# A nanobody against the hydrogenase maturation factor HypA

An aspartate stood out on the N-terminal helix of HypA from Planctomycetia, a negative charge among leucines, alanines and serines, with a glutamate one turn further along. This helix formed the core of the site for a nanobody (VHH). All structures and binding effects described here were predicted by computation, and none was measured.

Target sequence: MHELSIALAILDAASEEAARLDGARVLAIHLRFGPLSGVVEEALRSAFELAREGTPFGETSLVFEAVPLVAFCPSCDAERPVASIRHLRCAECGGPASHVVRGRELEVVALEVEP

Starting nanobody: QVQLQESGGGLVQPGGSLRLSCAASGRTSSTYPMSWFRQAPGKEREFVATAYKYTGKTFYADSVQGRFTVSRDNAKNTVYLQMNSLKPEDTAVYYCAIGLFAFDERFAEYWGQGTQVTVSS

Predicted structure:
């Protein structure tokens, strides 16, 4: 299951960082992701709840930061939101975008730990 | 800078076994999941197996499930791929990859140079 694989990776990251902080108790994990990452938020939340059972992260929350799909529009000479991952078209002018600038992210960006 | 060094490839007959190793060295912020991929001639690179550090769980592509075993030695930062009951279809260059989400090649941070596995009569 793709979402379970992601949840297990998140636990690897959290465990590594908690160890780096002398075993700090992790309260929340902040995940940044974009539309091209393949993440389905509701499915990942469910997979994480399952994966954390019986671990020191059993009460750790998962906080999502969605990143928009942004691509370069040569006609606008600017970075523009795009409407669909199927068609990279500028939301402002409708012209084709040349390359993705933002929207592929899948990264753990922060851990909240007990003081 | 992380370097990955695969070893253990070679020529083997159908039904035989090989054990691949991949050692990670250098500065890394990551002892994250270590994964194996392979690329046969004329085909796209495909996922083979991954080993998670914290939970100890392993995942396999359907085509190798039950025949291959991935394991890791965290003290040595080394992942192993035990390949049993090898078939001609397993002929490929095998690559080690490391990264938080390296079960998906789009997110692999570091790649090895690859080791050739050839299964033929």
């Amino acid at each position: 299951m793709h979402e379970l694989s992601i949840a297990l990776a998140i636990l690897d990251a959290a465990s590594e960082e908690a160890a780096r902080l002398d075993g700090a108790r992790v309260l929340a994990i902040h995940l940044r992701f974009g539309p091209l990452s393949g993440v389905v938020e509701e499915a990942l939340r469910s997979a994480f709840e399952l994966a954390r059972e019986g671990t020191p992260f059993g009460e750790t929350s998962l906080v999502f930061e969605a990143v928009p799909l942004v691509a370069f529009c040569p006609s606008c000479d600017a970075e523009r939101p795009v409407a669909s991952i199927r068609h990279l078209r500028c939301a402002e002018c409708g012209g084709p975008a040349s390359h993705v600038v933002r929207g592929r992210e899948l990264e753990v960006v922060a851990l909240e730990v007990e003081p | 800078q992380v370097q990955l060094q695969e070893s253990g490839g070679g020529l083997v007959q159908p039904g035989g076994s090989l054990r691949l190793s991949c050692a990670a060295s250098g500065r890394t912020s990551s002892t994250y999941p270590m994964s194996w991929f392979r690329q046969a001639p004329g085909k796209e690179r495909e996922f083979v197996a991954t080993a998670y550090k914290y939970t100890g769980k392993t995942f396999y592509a359907d085509s190798v499930q039950g025949r291959f075993t991935v394991s890791r030695d965290n003290a040595k930062n080394t992942v192993y791929l035990q390949m049993n009951s090898l078939k001609p279809e397993d002929t490929a260059v095998y690559y080690c990859a490391i990264g938080l989400f390296a079960f998906d090649e789009r997110f692999a941070e570091y790649w090895g140079q690859g080791t050739q596995v050839t299964v033929s009569s």

Residues are numbered sequentially along each chain, without an antibody numbering scheme. In the starting model, the nanobody's CDR2 met the aspartate, D12, and covered nearby L8. CDR1 lay against target A13 and E16, while CDR3 spanned target S5, I6 and A9 and reached the strand carrying target L106. Each mutant was made from the working design, the best so far, and compared with it.

## 1. Positions 53 and 57

K to G at position 53 and K to A at position 57, both in CDR2, increased predicted affinity. Binder G53 kept the backbone hydrogen bond to target D12 but gave up the salt bridge to E16, and binder A57 only grazed target L8. In CDR1, T31 gained packing and a hydrogen bond with target D12, and P33 settled against target A9. Removing long side chains may have let the loops sit closer. Both substitutions entered the working design.

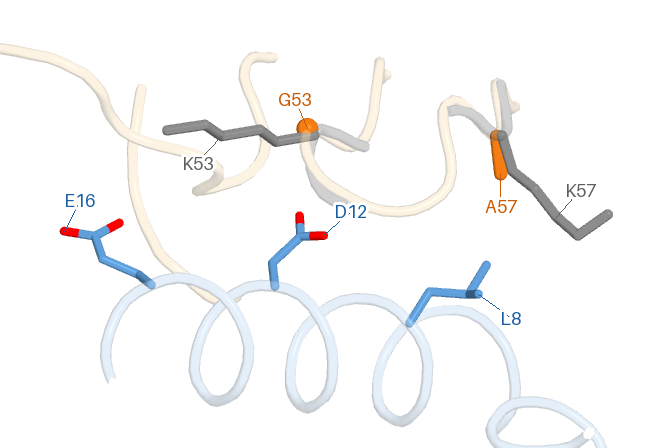
Positions 53 (K to G) and 57 (K to A) beside target L8, D12 and E16, with old side chains gray, new ones orange and target residues blue. Only one of the repeated predictions is pictured each time, with dashes for its possible hydrogen bonds; only those that persist from model to model count as bonds in the text.

## 2. Positions 55, 59 and 101

The mutant with T to L at position 55, F to Y at position 59 and F to W at position 101 ranked far worse. It had no reliable binding pose. Binder T55 had rested on target L8, F59 on L4 and L8, and F101 among I6, A9, L106 and E107. Each replacement was larger, so crowding was plausible, though its source was unresolved.

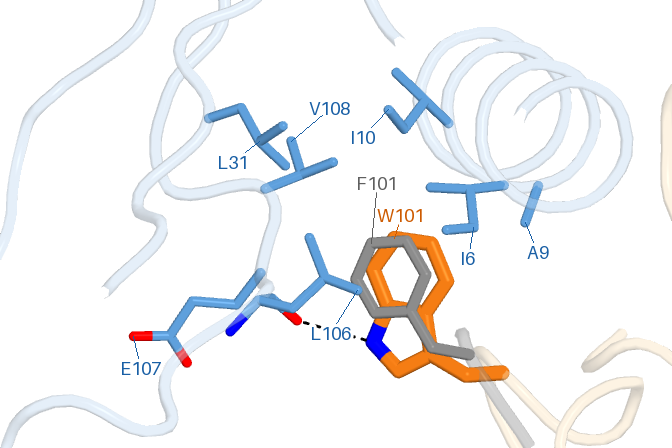
F to W at position 101, near target I6, A9, L106 and E107.

## 3. Positions 52 and 103

With Y to R at position 52 and F to G at position 103, predicted affinity fell sharply, and the complex could not be modelled with confidence. Binder Y52 had lain along target S5, L8, A9 and D12, hydrogen bonding to the S5 backbone, while F103 had covered target S5 and I6. Losing either flat ring could have loosened the hold on the helix.

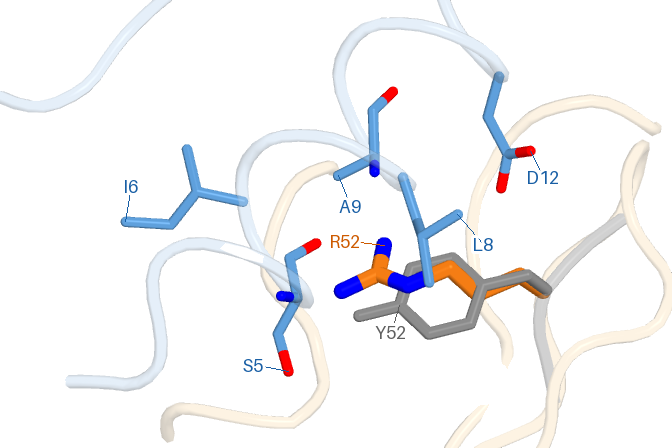
Y to R at position 52, laid onto the earlier pose beside target S5, L8, A9 and D12.

## 4. Positions 54 and 57

Y to R at position 54, together with A to R at position 57, ranked far worse. No dependable pose emerged. Binder Y54 had packed against target L11, D12, S15, T55 and F57, and binder A57 had sat at the edge of target L8. Although arginine could in principle pair with D12, these substitutions probably brought charge against nonpolar surface.

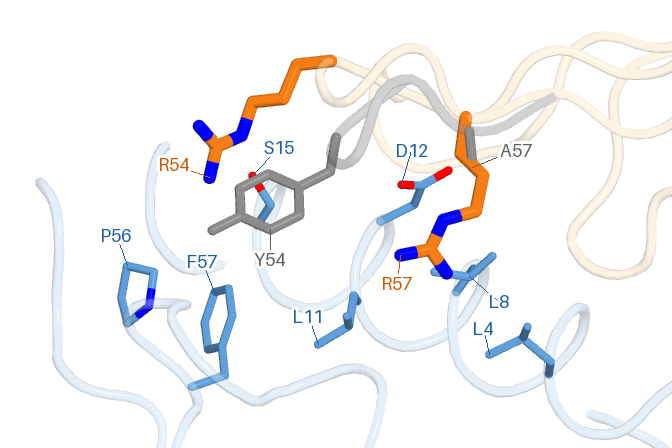
Y to R at position 54 and A to R at position 57, laid onto the earlier pose near target L8, L11, D12 and F57.

## 5. Positions 33 and 107

P to S at position 33 and F to L at position 107 caused a large decrease in predicted affinity. The nanobody's placement became uncertain. Its P33 had packed on target A9 and D12, and its F107 on target L106. Serine may have made CDR1 more flexible, and leucine offered less surface than the ring, but the effects could not be separated.

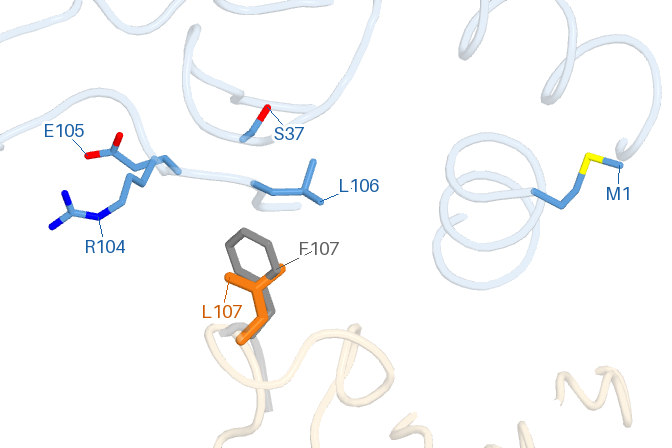
F to L at position 107, near target S37, R104 and L106.

## 6. Positions 54, 104 and 107

Combining Y to R at position 54, D to E at position 104 and F to L at position 107 gave a mutant that ranked far worse. It too lacked a trustworthy pose. Binder D104 had made no lasting target contact, so the likelier causes were the lost rings of Y54, beside target L11, and F107, on target L106.

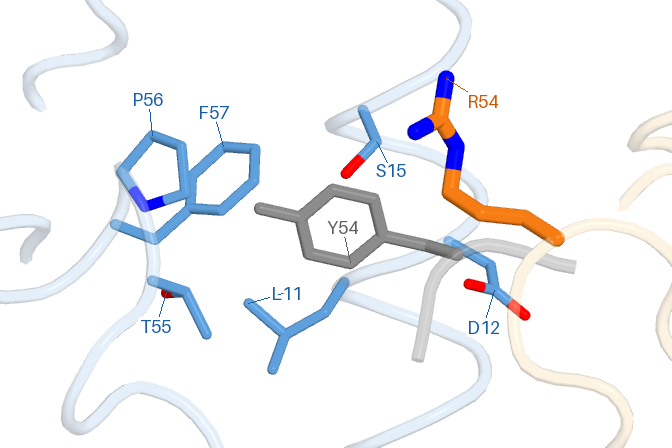
Y to R at position 54, among target L11, D12, S15 and F57.

## 7. Positions 52, 101 and 103

Predicted affinity dropped steeply for Y to S at position 52, F to M at position 101 and F to D at position 103. No binding arrangement was well supported. The replaced rings had together covered the target helix from S5 to D12. Serine and methionine probably filled that space less well, and aspartate would have put a charge beside target I6.

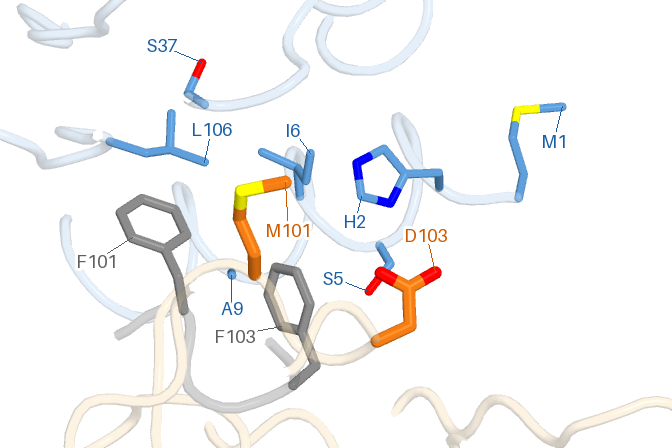
F to M at position 101 and F to D at position 103, near target S5, I6, A9 and L106.

## 8. Positions 52 and 100

Y to H at position 52 with L to T at position 100 ranked about the same as the working design. Binder H52 preserved the packing along the helix and exchanged the hydrogen bond to the target's S5 backbone for one to D12, suggesting that another polar ring could serve here. Binder T100 lost target V108 and only brushed A9 and A13.

Elsewhere, binder T55 gained target L11 and F103 gained target A9, while hydrogen bonds from binder S30 to E16 and G53 to D12 disappeared. Gains and losses may have cancelled, and the mutant was not kept.

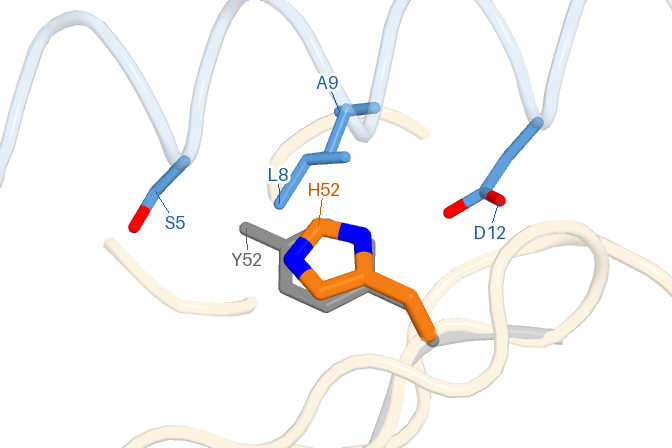
Y to H at position 52, against target S5, L8, A9 and D12.

## 9. Positions 52 and 103

The pairing of Y to L at position 52 and F to H at position 103 ranked far worse. Its pose was too uncertain to interpret. Leucine lacked the flat face and hydrogen-bonding group that binder Y52 had offered the helix, and histidine was more polar than the phenylalanine that had covered target I6. Either could have been responsible.

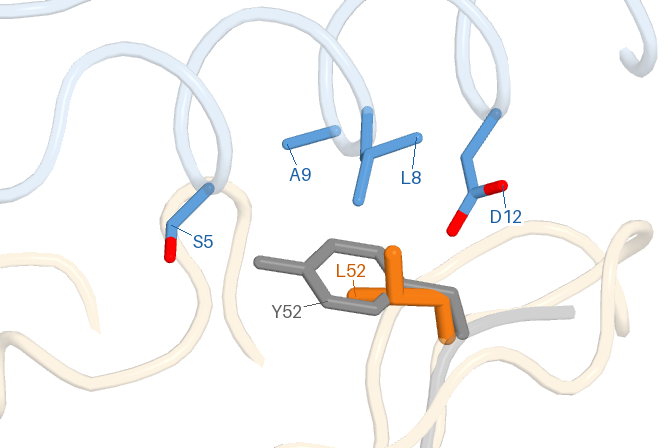
Y to L at position 52, laid onto the earlier pose near target S5, L8, A9 and D12.

## 10. Position 107

F to Y at position 107, in CDR3, increased predicted affinity. The ring still packed on target L106 and now also hydrogen bonded to the backbone of target R104. The added hydroxyl apparently supplied a polar anchor without sacrificing nonpolar contact, outweighing a lost hydrogen bond between binder S30 and target E16. Y107 joined the working design.

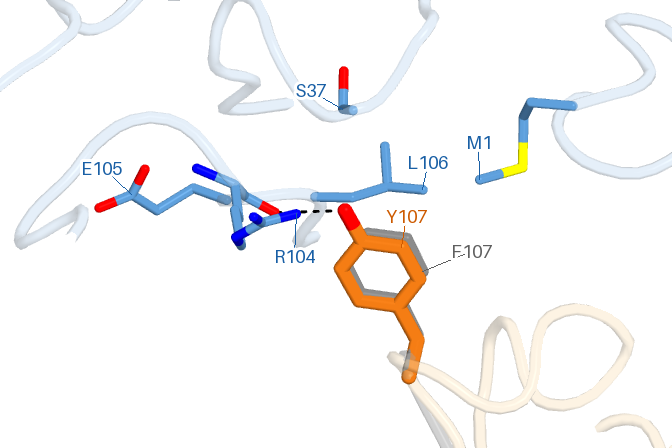
F to Y at position 107, beside target R104 and L106.

## 11. Positions 30 and 103

After S to N at position 30 and F to I at position 103, the mutant ranked worse. Binder S30 had only skimmed target E16, and N30 made no consistent contact. Binder I103 kept target S5 but lost I6, and P33 came away from target A9. The branched side chain seemed to cover the helix less fully than the ring, although it was not tested alone.

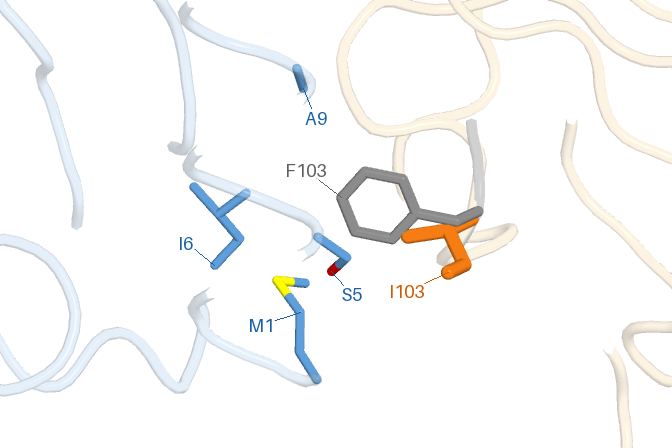
F to I at position 103, near target S5, I6 and A9.

## 12. Position 54

On its own, Y to R at position 54 greatly decreased predicted affinity. No credible pose remained, so this substitution was sufficient to disrupt the modelled complex and could account for mutants 4 and 6. A flexible, charged chain was presumably a poor replacement for a ring seated between the helix and the loop carrying target T55 and F57.

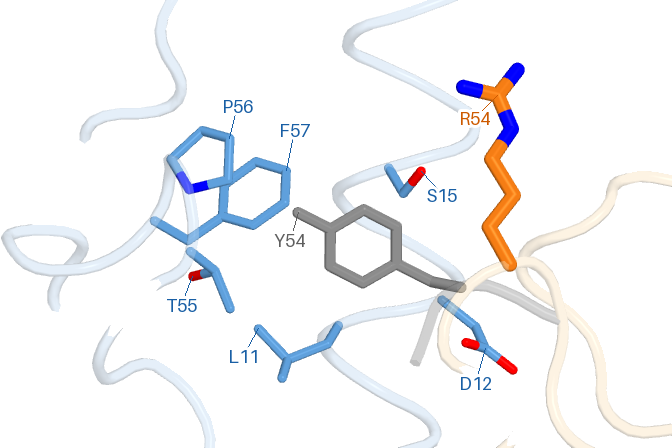
Y to R at position 54, laid onto the earlier pose among target L11, D12, S15, T55 and F57.

## 13. Positions 101 and 104

F to Y at position 101 and D to F at position 104 decreased predicted affinity. Binder Y101 added a hydrogen bond to the backbone of target L106 but lost target E107. Binder F104 reached target H2 and I6, while A57 and F103 gained packing on target L8 and A9, respectively. However, binder L100 left target V108, and binder R106 lost its hydrogen bond to the target's L36 backbone. CDR3 may have shifted unfavorably, but the contacts did not clearly explain the decrease.

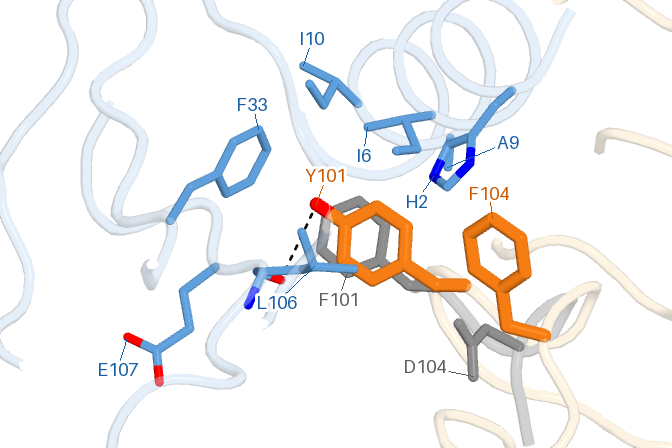
F to Y at position 101 and D to F at position 104, near target H2, I6, L106 and E107.

## 14. Positions 31, 32 and 54

A mutant carrying T to I at position 31, Y to D at position 32 and Y to R at position 54 ranked far worse. It found no convincing pose. Isoleucine removed the hydroxyl with which binder T31 could bond to target D12, and aspartate replaced a ring on target A13 and E16 with a potentially repulsive charge. Since R54 alone had been disruptive, the CDR1 substitutions could not be judged.

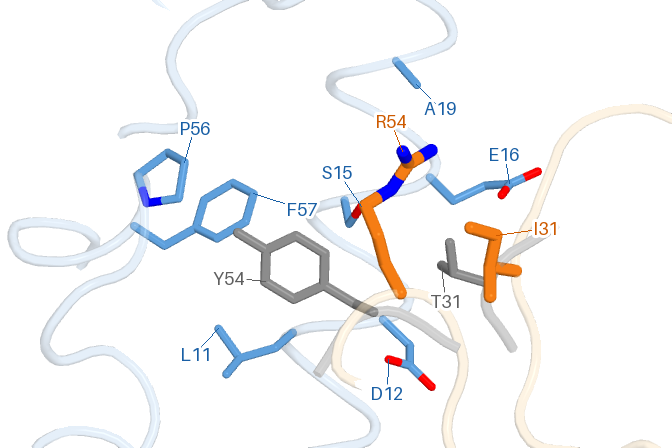
T to I at position 31 and Y to R at position 54, laid onto the earlier pose near target L11, D12, S15 and E16.

## 15. Positions 33 and 103

P to Y at position 33 plus F to S at position 103 lowered predicted affinity substantially. The docking became unreliable. Tyrosine may have been too large for the space binder P33 occupied against target A9 and D12, while serine would have left target I6 less covered.

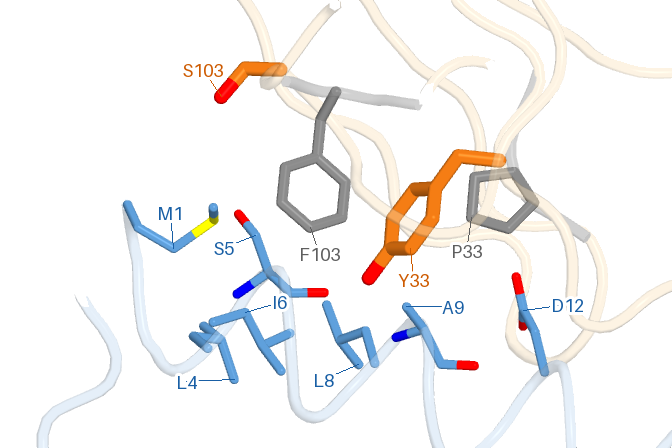
P to Y at position 33 and F to S at position 103, laid onto the earlier pose along target S5, I6, A9 and D12.

## 16. Positions 30, 33 and 100

S to E at position 30, P to F at position 33 and L to Q at position 100 together ranked far worse. The model offered no firm pose. Possible causes included repulsion from target E16, crowding at target A9, and a polar amide where binder L100 had covered target A9, A13 and V108. Every replacement of binder P33 had fared badly, though always alongside other substitutions.

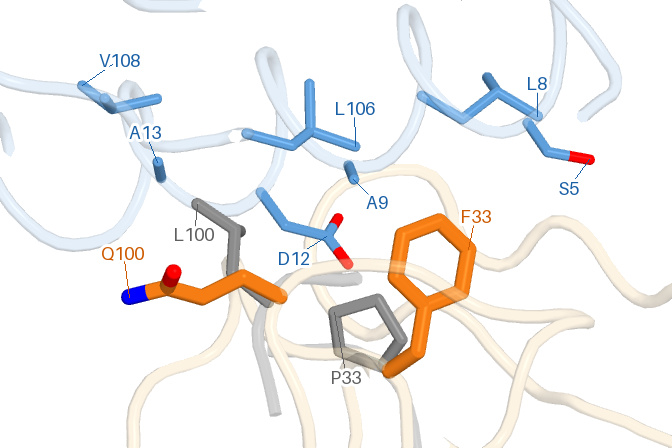
P to F at position 33 and L to Q at position 100, laid onto the earlier pose near target A9, D12, A13 and V108.

## 17. Position 30

S to Q at position 30 left predicted affinity essentially unchanged. Where serine had made glancing contact with target E16, binder Q30 hydrogen bonded to it through its own backbone. Such a bond needed no particular side chain, which may explain why glutamine added little. The working design retained serine.

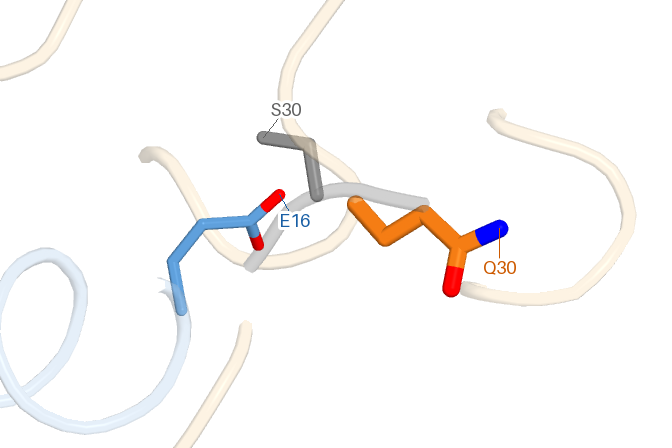
S to Q at position 30, beside target E16.

## 18. Positions 29, 31 and 57

With S to K at position 29, T to H at position 31 and A to T at position 57, the mutant ranked better. Binder K29 packed on target E16, which serine had scarcely reached, bringing positive charge near the acid. Binder H31 gave up threonine's contacts with target D12 but packed on S15 and E16, hydrogen bonding to both backbones and to the S15 side chain. Binder T57 rested on target L8 more fully than alanine had. Fuller coverage of the helix probably helped, though no substitution could be credited individually. All three were kept.

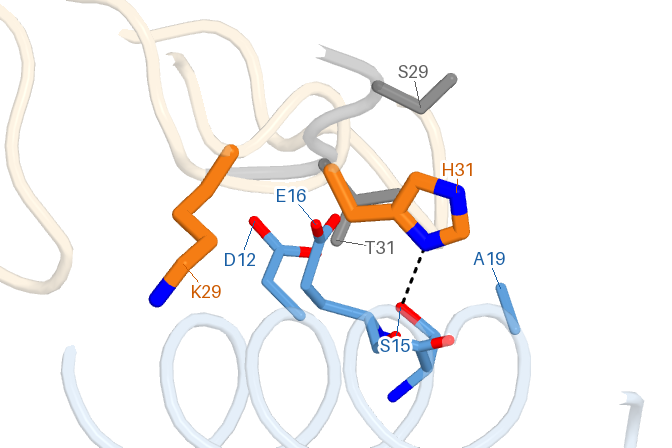
S to K at position 29 and T to H at position 31, near target D12, S15, E16 and A19.

## The resulting design

Mutant 18 was the best overall, ranking far better than the starting nanobody, with a confidently predicted interface. It differed from the start by K29, H31, G53, T57 and Y107.

Final nanobody: QVQLQESGGGLVQPGGSLRLSCAASGRTKSHYPMSWFRQAPGKEREFVATAYGYTGTTFYADSVQGRFTVSRDNAKNTVYLQMNSLKPEDTAVYYCAIGLFAFDERYAEYWGQGTQVTVSS

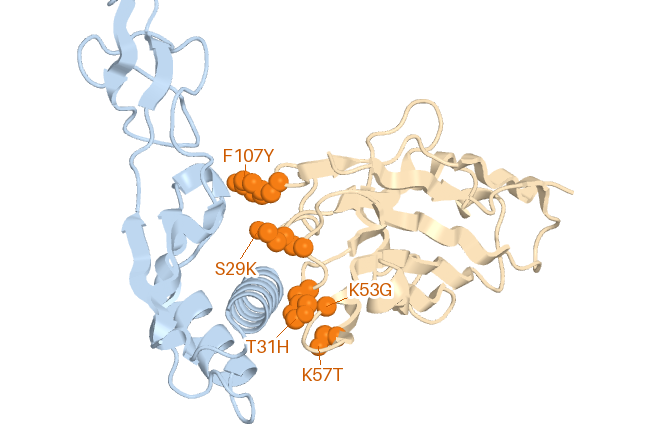
The whole final complex, with the target pale blue, the binder pale orange and side chains that differ from the start shown as orange spheres.

## What this target wants from a binder

The predictions favored rings laid along the target helix. The clearest case was binder Y54, against target L11, D12 and F57. Grouped substitutions also pointed to a polar ring at binder position 52 (tyrosine, or possibly histidine) and phenylalanines at 101 and 103 over target I6. Compact P33 suited target A9, while binder L100 and F59 supplied nonpolar cover for target V108 and L8, respectively.

At the edges, the models favored hydrogen bonding combined with packing. Binder Y107 joined the backbone of target R104 while resting on L106, and H31, accompanied by K29, engaged target S15 and E16. Glycine at binder position 53 and a small residue at 57 were preferred to the original pair of lysines, with target D12 held by the backbones of G53 and Y54.

The predictions argued most directly against arginine at binder position 54, despite the nearby acid. Less directly, they discouraged replacing binder P33, removing the rings at 52, 103 or 107, or enlarging the ring at 101.